Fitting a helical minibinder to a phage-related protein

How does a binder cover a greasy patch that has charged residues at its edges? This site on the phage-related protein from Clostridium kluyveri sets leucines, isoleucines and glycines beside aspartates and lysines. Burying hydrocarbon is generally favorable, but taking water away from a charge is costly unless a partner replaces it. All structures and effects described here come from computation rather than experiment.

The target sequence: MSENTDMKQLGVEVELDRKRRLVFDLNALCDIEEKYESVDNAIKAVGKFGKGGMKDLRYMLWKGLSNEDEKLTEEDAGRLMDTPMLGVLTDKLLLALGISLPPKNESKNEETKGTDAAKK

The starting minibinder, 91 residues long: SRRERARRIARRLIEAIARGEGSREEYEEIAEEGYRLNLGLFIDELREAIRRVPDERLRRTLEEMVREAEKAGPEKVIDALAIAGLYLQAQ

In silico complex, binder last:
Amino acid sequence: MSENTDMKQLGVEVELDRKRRLVFDLNALCDIEEKYESVDNAIKAVGKFGKGGMKDLRYMLWKGLSNEDEKLTEEDAGRLMDTPMLGVLTDKLLLALGISLPPKNESKNEETKGTDAAKK
Amino acid sequence: SRRERARRIARRLIEAIARGEGSREEYEEIAEEGYRLNLGLFIDELREAIRRVPDERLRRTLEEMVREAEKAGPEKVIDALAIAGLYLQAQ
Repeated sequence: MSENTDMKQLGVEVELDRKRRLVFDLNALCDIEEKYESVDNAIKAVGKFGKGGMKDLRYMLWKGLSNEDEKLTEEDAGRLMDTPMLGVLTDKLLLALGISLPPKNESKNEETKGTDAAKK
Repeated sequence: SRRERARRIARRLIEAIARGEGSREEYEEIAEEGYRLNLGLFIDELREAIRRVPDERLRRTLEEMVREAEKAGPEKVIDALAIAGLYLQAQ
């Protein structure tokens, strides 16, 4: 029984063959970086959706679903893709990726800086 | 006022995304400005700016991104919007 309510998992629910969760864990991010050199390149590849990006979407979906379902293959992920829902699925994949990325170092709050007046 | 500044920053970000001419770094830089000012206020003003986006498909996507990212943590909204901006640019 999964009890992940106290801290929202960094994943996104999707309705496929059943309710599944997209999570890009460290292993997934490492694999993505190895294949595409950077996460930004992967995002751009998926964005070329109508220009041959379907295999990239399948790969990214596979990596996002693998945290919950380790036995899933890339071919299985492809079978789960439903053409009428690809836009919605893509949106949820992007959300899951955005939630999963570590913040950049300068995102740290330095509360004592005050900050607002000097930047005008 | 701080609210007016947050509003200007939020509008600047959403307009940049809608134009589709930024890098993810550029979107992040604008969002960082709003974050450093006041994250909660910035997110409120982002919602208002998004409501004014005339393209219905773009507006729906951005609204969903903000709503869902905020559930994971308010700071995640910034990351989600920057990624959405990069994706929308590539389409």

Binder helix 5 lays Ile83, Leu86 and Tyr87 across the target's helices, while helix 4 meets target Leu94, Leu95 and Ile99, and helix 2 supplies salt bridges. Each mutant is compared with the parent sequence, meaning the best design so far.

What happens when helix 5 gains a ring and loses a methyl group, through L86F and A90G?

Result: The mutant ranks far lower. In the parent sequence, binder Leu86 rests against target Asp40, Ile43 and Lys44, and binder Ala90 against target Lys44 and Gly47. The mutant cannot be placed reliably. Phenylalanine may crowd the site and glycine may loosen the helix, but their effects are not separated here.

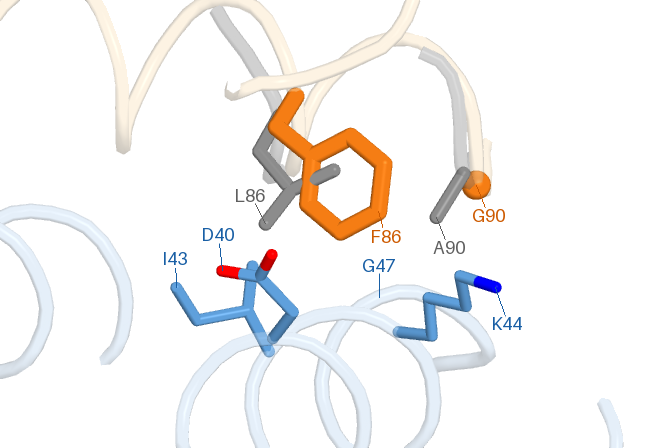
L86F and A90G beside target Asp40, Ile43, Lys44 and Gly47, with old side chains gray, new ones orange and target residues blue. The close-ups each come from a single predicted structure, whose polar contacts are dashed; the text counts only contacts that most of the models share.

What if E28Q and E32Q neutralize two acids on helix 2?

Result: The swaps are predicted to be tolerated. Binder Glu28 gives up a salt bridge to target Lys104, and binder Glu32 a glancing contact with target Glu106. Neither glutamine finds a lasting partner, so the bridge seems dispensable. The parent sequence stays.

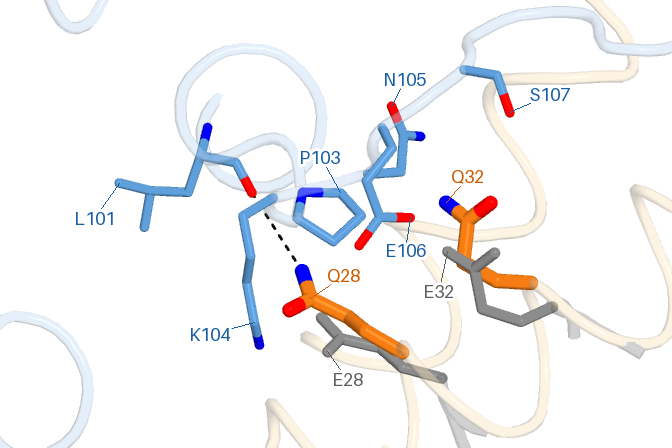
E28Q and E32Q with target Lys104, Asn105 and Glu106.

How does a tyrosine fare on helix 4, as A69Y?

Result: Predicted affinity falls. Binder Ala69 only grazes target Leu95 and Ile99, whereas tyrosine presses against that leucine and hydrogen-bonds to its backbone. These added contacts do not explain the loss, though the larger side chain may be costly to accommodate.

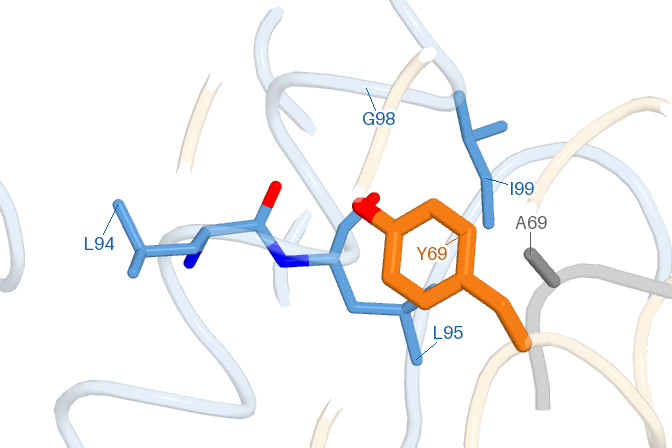
A69Y near target Leu94, Leu95, Gly98 and Ile99.

What follows when L86D and L88R put charges in place of two helix 5 leucines?

Result: The pair is predicted to be severely damaging, and no dependable bound arrangement emerges. Binder Leu88 has no stable target contact, but binder Leu86 lies against target Asp40, Ile43 and Lys44. Aspartate there would replace a nonpolar contact with an acid near another acid, a plausible cause that this pair does not isolate.

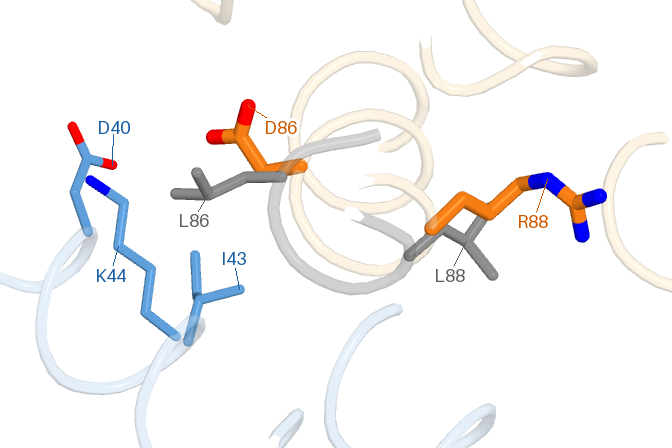
L86D and L88R with target Asp40, Ile43 and Lys44.

What do lysines do on helices 2 and 4, in R24K with E68K?

Result: Predicted affinity falls steeply. Binder Arg24 normally forms a salt bridge with target Asp40, and binder Glu68 leans on target Leu95. The mutant's placement is too uncertain to read. Reversing a charge is the more drastic chemistry, but either swap could contribute.

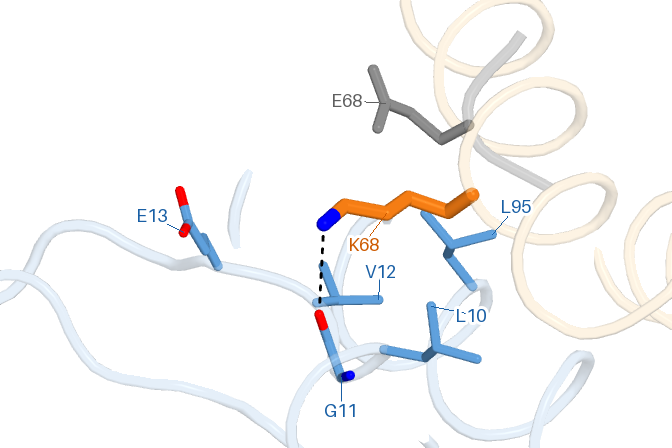
E68K with target Leu95 and the stretch from Leu10 to Glu13.

What does L86F do on its own?

Result: It ranks lower. The ring meets the same target residues as leucine, Asp40, Ile43 and Lys44, but the binder shifts and its Ala90 parts from target Gly47. Leucine's shape apparently fits better. The drop is smaller than with A90G included, suggesting that glycine adds harm of its own in that pair.

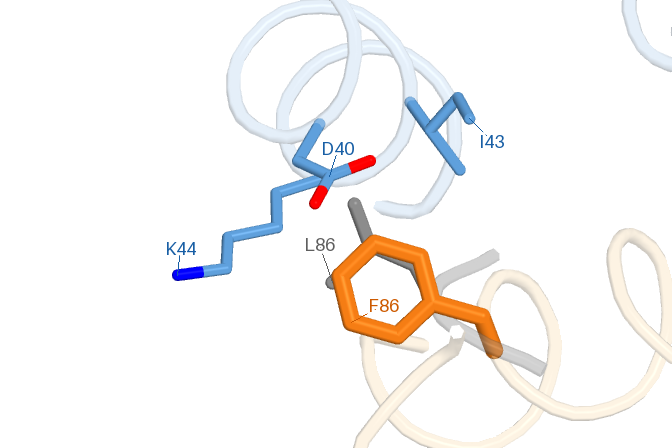
L86F against target Asp40, Ile43 and Lys44.

And if R24K is paired with A69V on helix 4?

Result: This is expected to reduce affinity. Binder Lys24 keeps the bridge to target Asp40 but sits near target Lys104, where like charges may repel. Binder Val69 meets target Leu95, and binder Thr61 gains a hydrogen bond to target Asp91. Repulsion, extra bulk at position 69, or both may outweigh those gains.

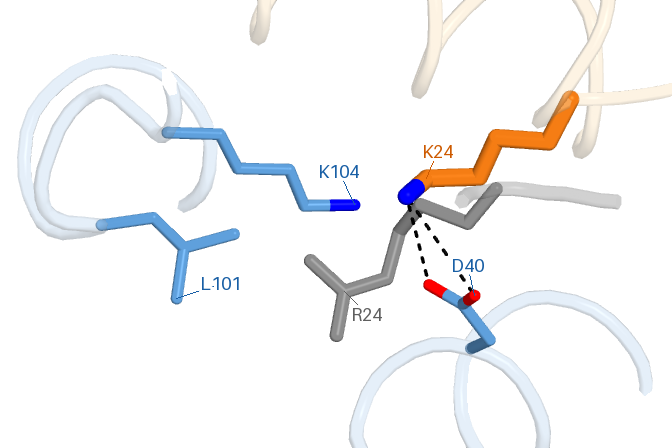
R24K among target Asp40, Leu101 and Lys104.

Does reversing a charge on helix 1, with R5D, make a difference?

Result: The ranking is essentially unchanged. Although the binder shifts, neither arginine nor aspartate holds a contact with the target. The starting design remains the parent sequence.

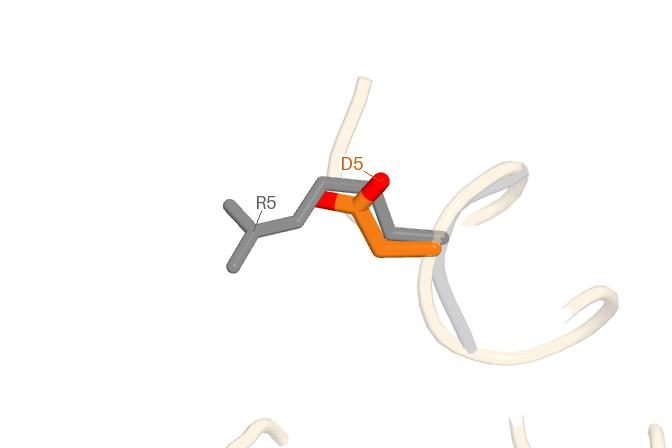
R5D, with the old binder overlaid on the new pose and no target residue near enough to draw.

What comes of modestly enlarging two helix 5 alanines, with A80V and A90S?

Result: Predicted affinity rises, and this mutant becomes the parent sequence. Binder Ala80 scarcely reaches target Leu95 and Gly98, while valine settles against both. Binder Ser90 keeps alanine's contacts with target Lys44 and Gly47, and binder Met65 loses target Leu95. Valine plausibly fills space left open by the target's glycine, although neither swap is tested alone.

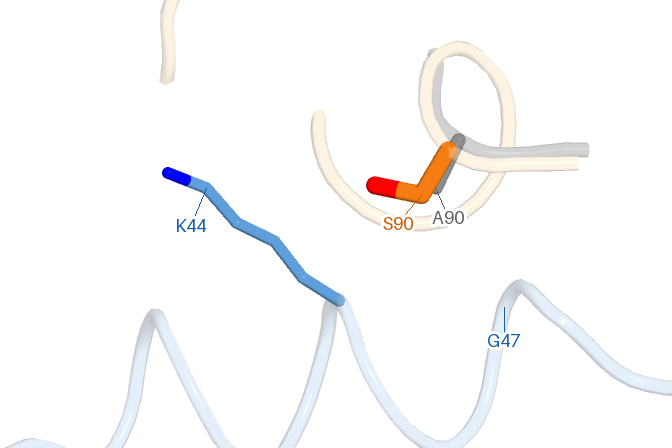
A90S beside target Lys44 and Gly47.

What if that valine becomes histidine, V80H, alongside E32N on helix 2?

Result: The mutant ranks lower. Binder His80 hydrogen-bonds to target Asp91 and touches target Leu94 and Leu95, leaving Gly98, while binder Asn32 draws against target Asn105. The binder moves, its Ser90 gaining a hydrogen bond to the backbone of target Lys44 as its Ala72 and Lys76 lose contacts with target Ile99. The new polar bonds may not repay that displacement.

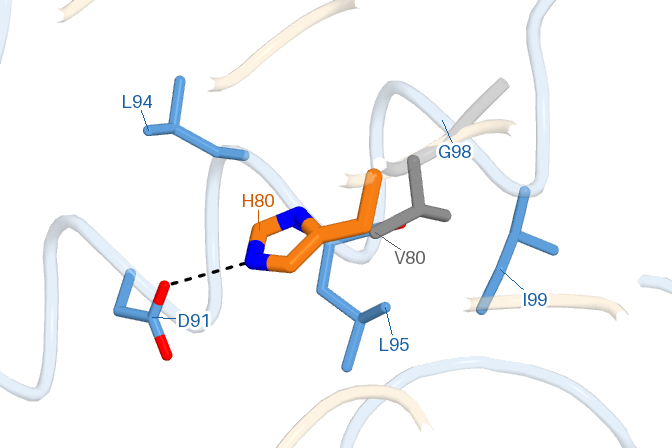
V80H with target Asp91, Leu94, Leu95, Gly98 and Ile99.

How does helix 5 respond to V80I together with I83T?

Result: The pair is predicted to be strongly damaging. Binder Ile80 retains valine's contacts and adds target Ile99. Binder Ile83, however, spans target Ile43, Leu94, Leu97 and Leu101, and threonine reaches only Ile43 and Leu94. A smaller, polar residue in this hydrophobic cluster is the likelier culprit, though crowding at position 80 cannot be excluded.

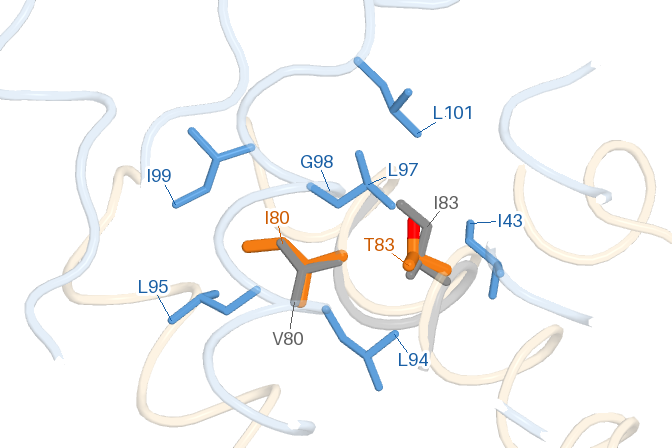
V80I and I83T among target Ile43, Leu94, Leu95, Leu97, Ile99 and Leu101.

What about replacing two helix 2 glutamates through E25Q and E32H?

Result: Predicted affinity holds level, and the swaps are not kept. Binder Glu25 and Glu32 merely brush target Lys104 and Asn105, respectively, and their replacements make no persistent contact. This edge again seems to contribute little.

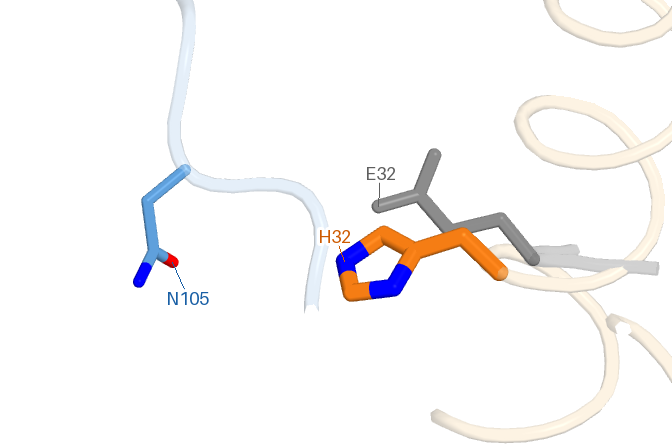
E32H near target Asn105.

What do R57H and A72I change along helix 4?

Result: They are predicted to be tolerated, leaving the parent sequence in place. Binder His57 loses arginine's faint contact with target Gly87. Binder Ile72 rests on target Ile99 just as alanine does, so the extra hydrocarbon brings no evident benefit.

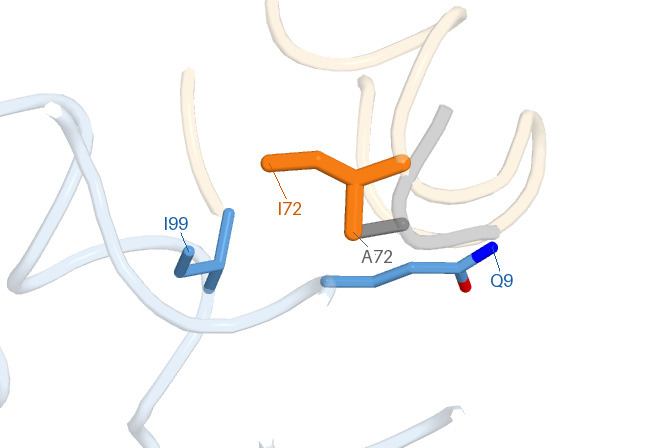
A72I with target Gln9 and Ile99.

What does L88R on helix 5 do by itself?

Result: It is predicted to be advantageous and joins the parent sequence. Neither leucine nor arginine engages the target steadily, so contacts do not explain the gain. A charged residue may simply suit this position on the binder better. The outcome also points toward L86D as the trouble in the earlier pair, though the background now differs.

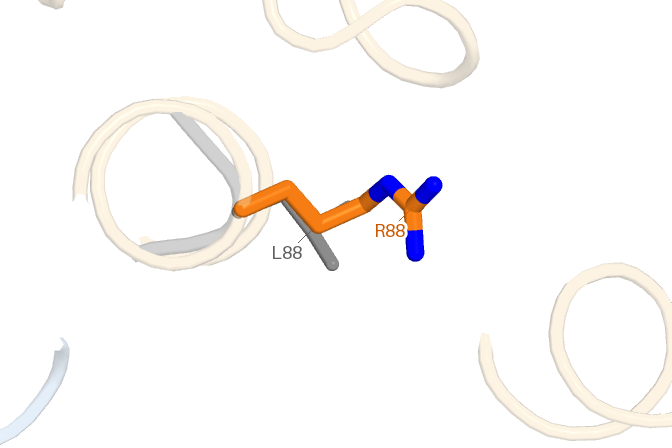
L88R, with no target residue close enough to be shown.

What happens with E28I on helix 2 and T61S on helix 4?

Result: The mutant ranks about level and is not carried forward. Binder Ile28 only skims target Lys104, forfeiting the salt bridge, while binder Ser61 preserves threonine's hydrogen bond to target Asp91 without its packing. Binder Lys76 also loses a hydrogen bond to the backbone of target Leu101. A hydroxyl may be enough at position 61.

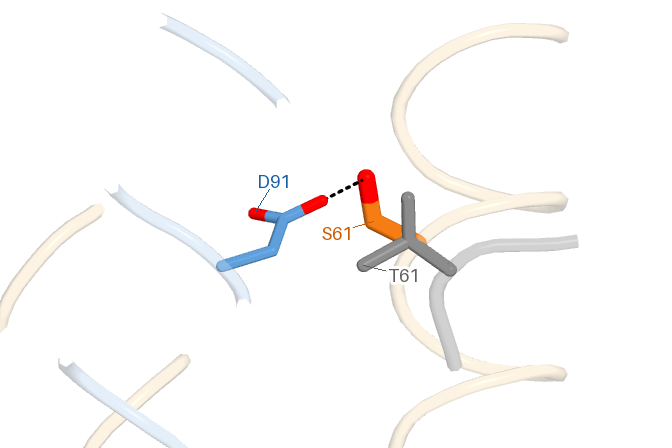
T61S beside target Asp91.

How do A84K and Q89L, both on helix 5, fare?

Result: They are expected to enhance affinity, and both enter the parent sequence. Binder Ala84 has no regular partner, but lysine reaches target Asp91 and forms a salt bridge. Position 89 makes no lasting target contact before or after, and binder Glu28 loses its packing against target Lys104. Pairing an acid beside the hydrophobic patch is the likely benefit, although the swaps are not separated.

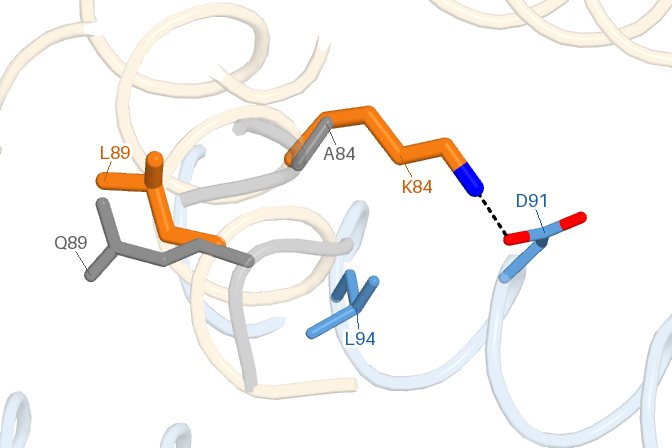
A84K and Q89L with target Asp91 and Leu94.

What follows from R57L on helix 4 with K76Y on helix 5?

Result: Predicted affinity is about the same, so the parent sequence stands. Binder Lys76 hydrogen-bonds to the backbone of target Ile99 and Leu101, whereas tyrosine gives up those bonds and lies against target Ile99 and Pro103. Binder Leu57 makes no firm contact. Binder Glu28, Glu75 and Asp79 gain contacts around target Pro103 and Lys104, while binder Ile83 loses target Leu101. Gains and losses appear to cancel.

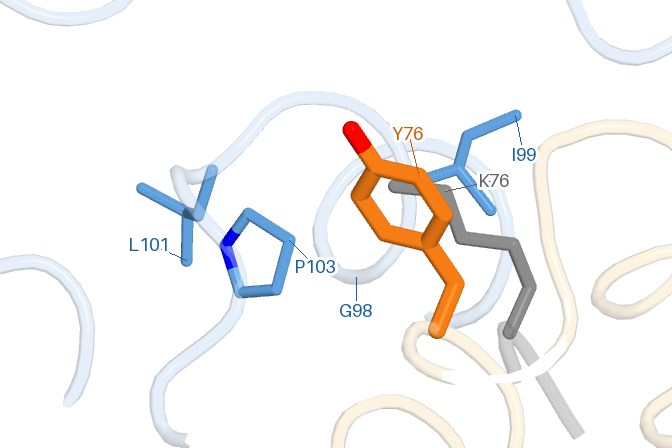
K76Y near target Gly98, Ile99, Leu101 and Pro103.

What if helix 4 takes R57E and M65A?

Result: The mutant ranks lower. Binder Met65 by now rests on target Asp91, whereas alanine only grazes target Leu95. Binder Glu57 loses arginine's light contacts with target Gly87 and Val88. Although binder Lys84 gains target Leu94, binder Glu64 comes near the like charge of target Asp91. Lost packing and repulsion could both contribute.

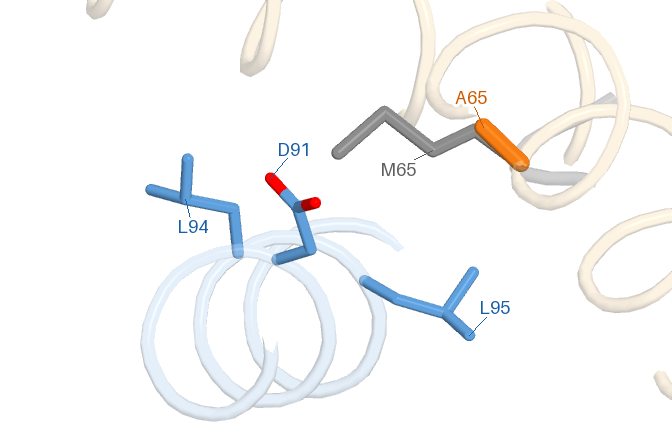
M65A with target Asp91, Leu94 and Leu95.

The best design overall carries A80V, A84K, L88R, Q89L and A90S. It ranks far higher than the start, and its interface is predicted with confidence.

Its sequence: SRRERARRIARRLIEAIARGEGSREEYEEIAEEGYRLNLGLFIDELREAIRRVPDERLRRTLEEMVREAEKAGPEKVIDVLAIKGLYRLSQ

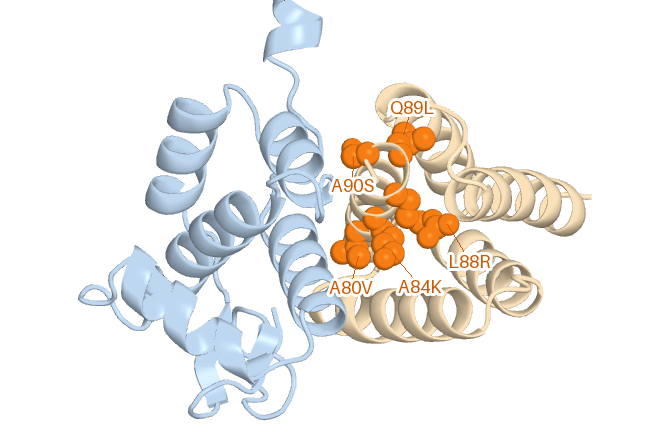
The whole final complex, with the target pale blue, the binder pale orange and side chains that differ from the start as orange spheres.

What, then, does this target want from a binder? The predictions favor a well-fitted nonpolar face on helix 5. Binder Ile83 spans target Ile43, Leu94, Leu97 and Leu101, binder Leu86 sits against target Asp40, Ile43 and Lys44, and a compact valine at binder position 80 covers target Leu95 and Gly98. Binder Tyr87, never varied, lies across target Val46, Gly47, Thr90 and Leu94.

Around that face, the favored design matches charges, pairing binder Arg24 with target Asp40, binder Lys84 with target Asp91, and binder Glu64 with target Lys92. It also keeps a long Met65, a small Ser90 and the noncontacting Arg88, while binder positions 28, 72 and 76 appear to allow alternatives.

The predictions disfavor phenylalanine at binder position 86 and tyrosine at 69. Less directly, through paired swaps, they warn against aspartate at 86, threonine at 83, histidine at 80, glycine at 90, lysine at 68 and alanine at 65. Overall, they favor nonpolar side chains sized to the patch, with complementary charges along its rim.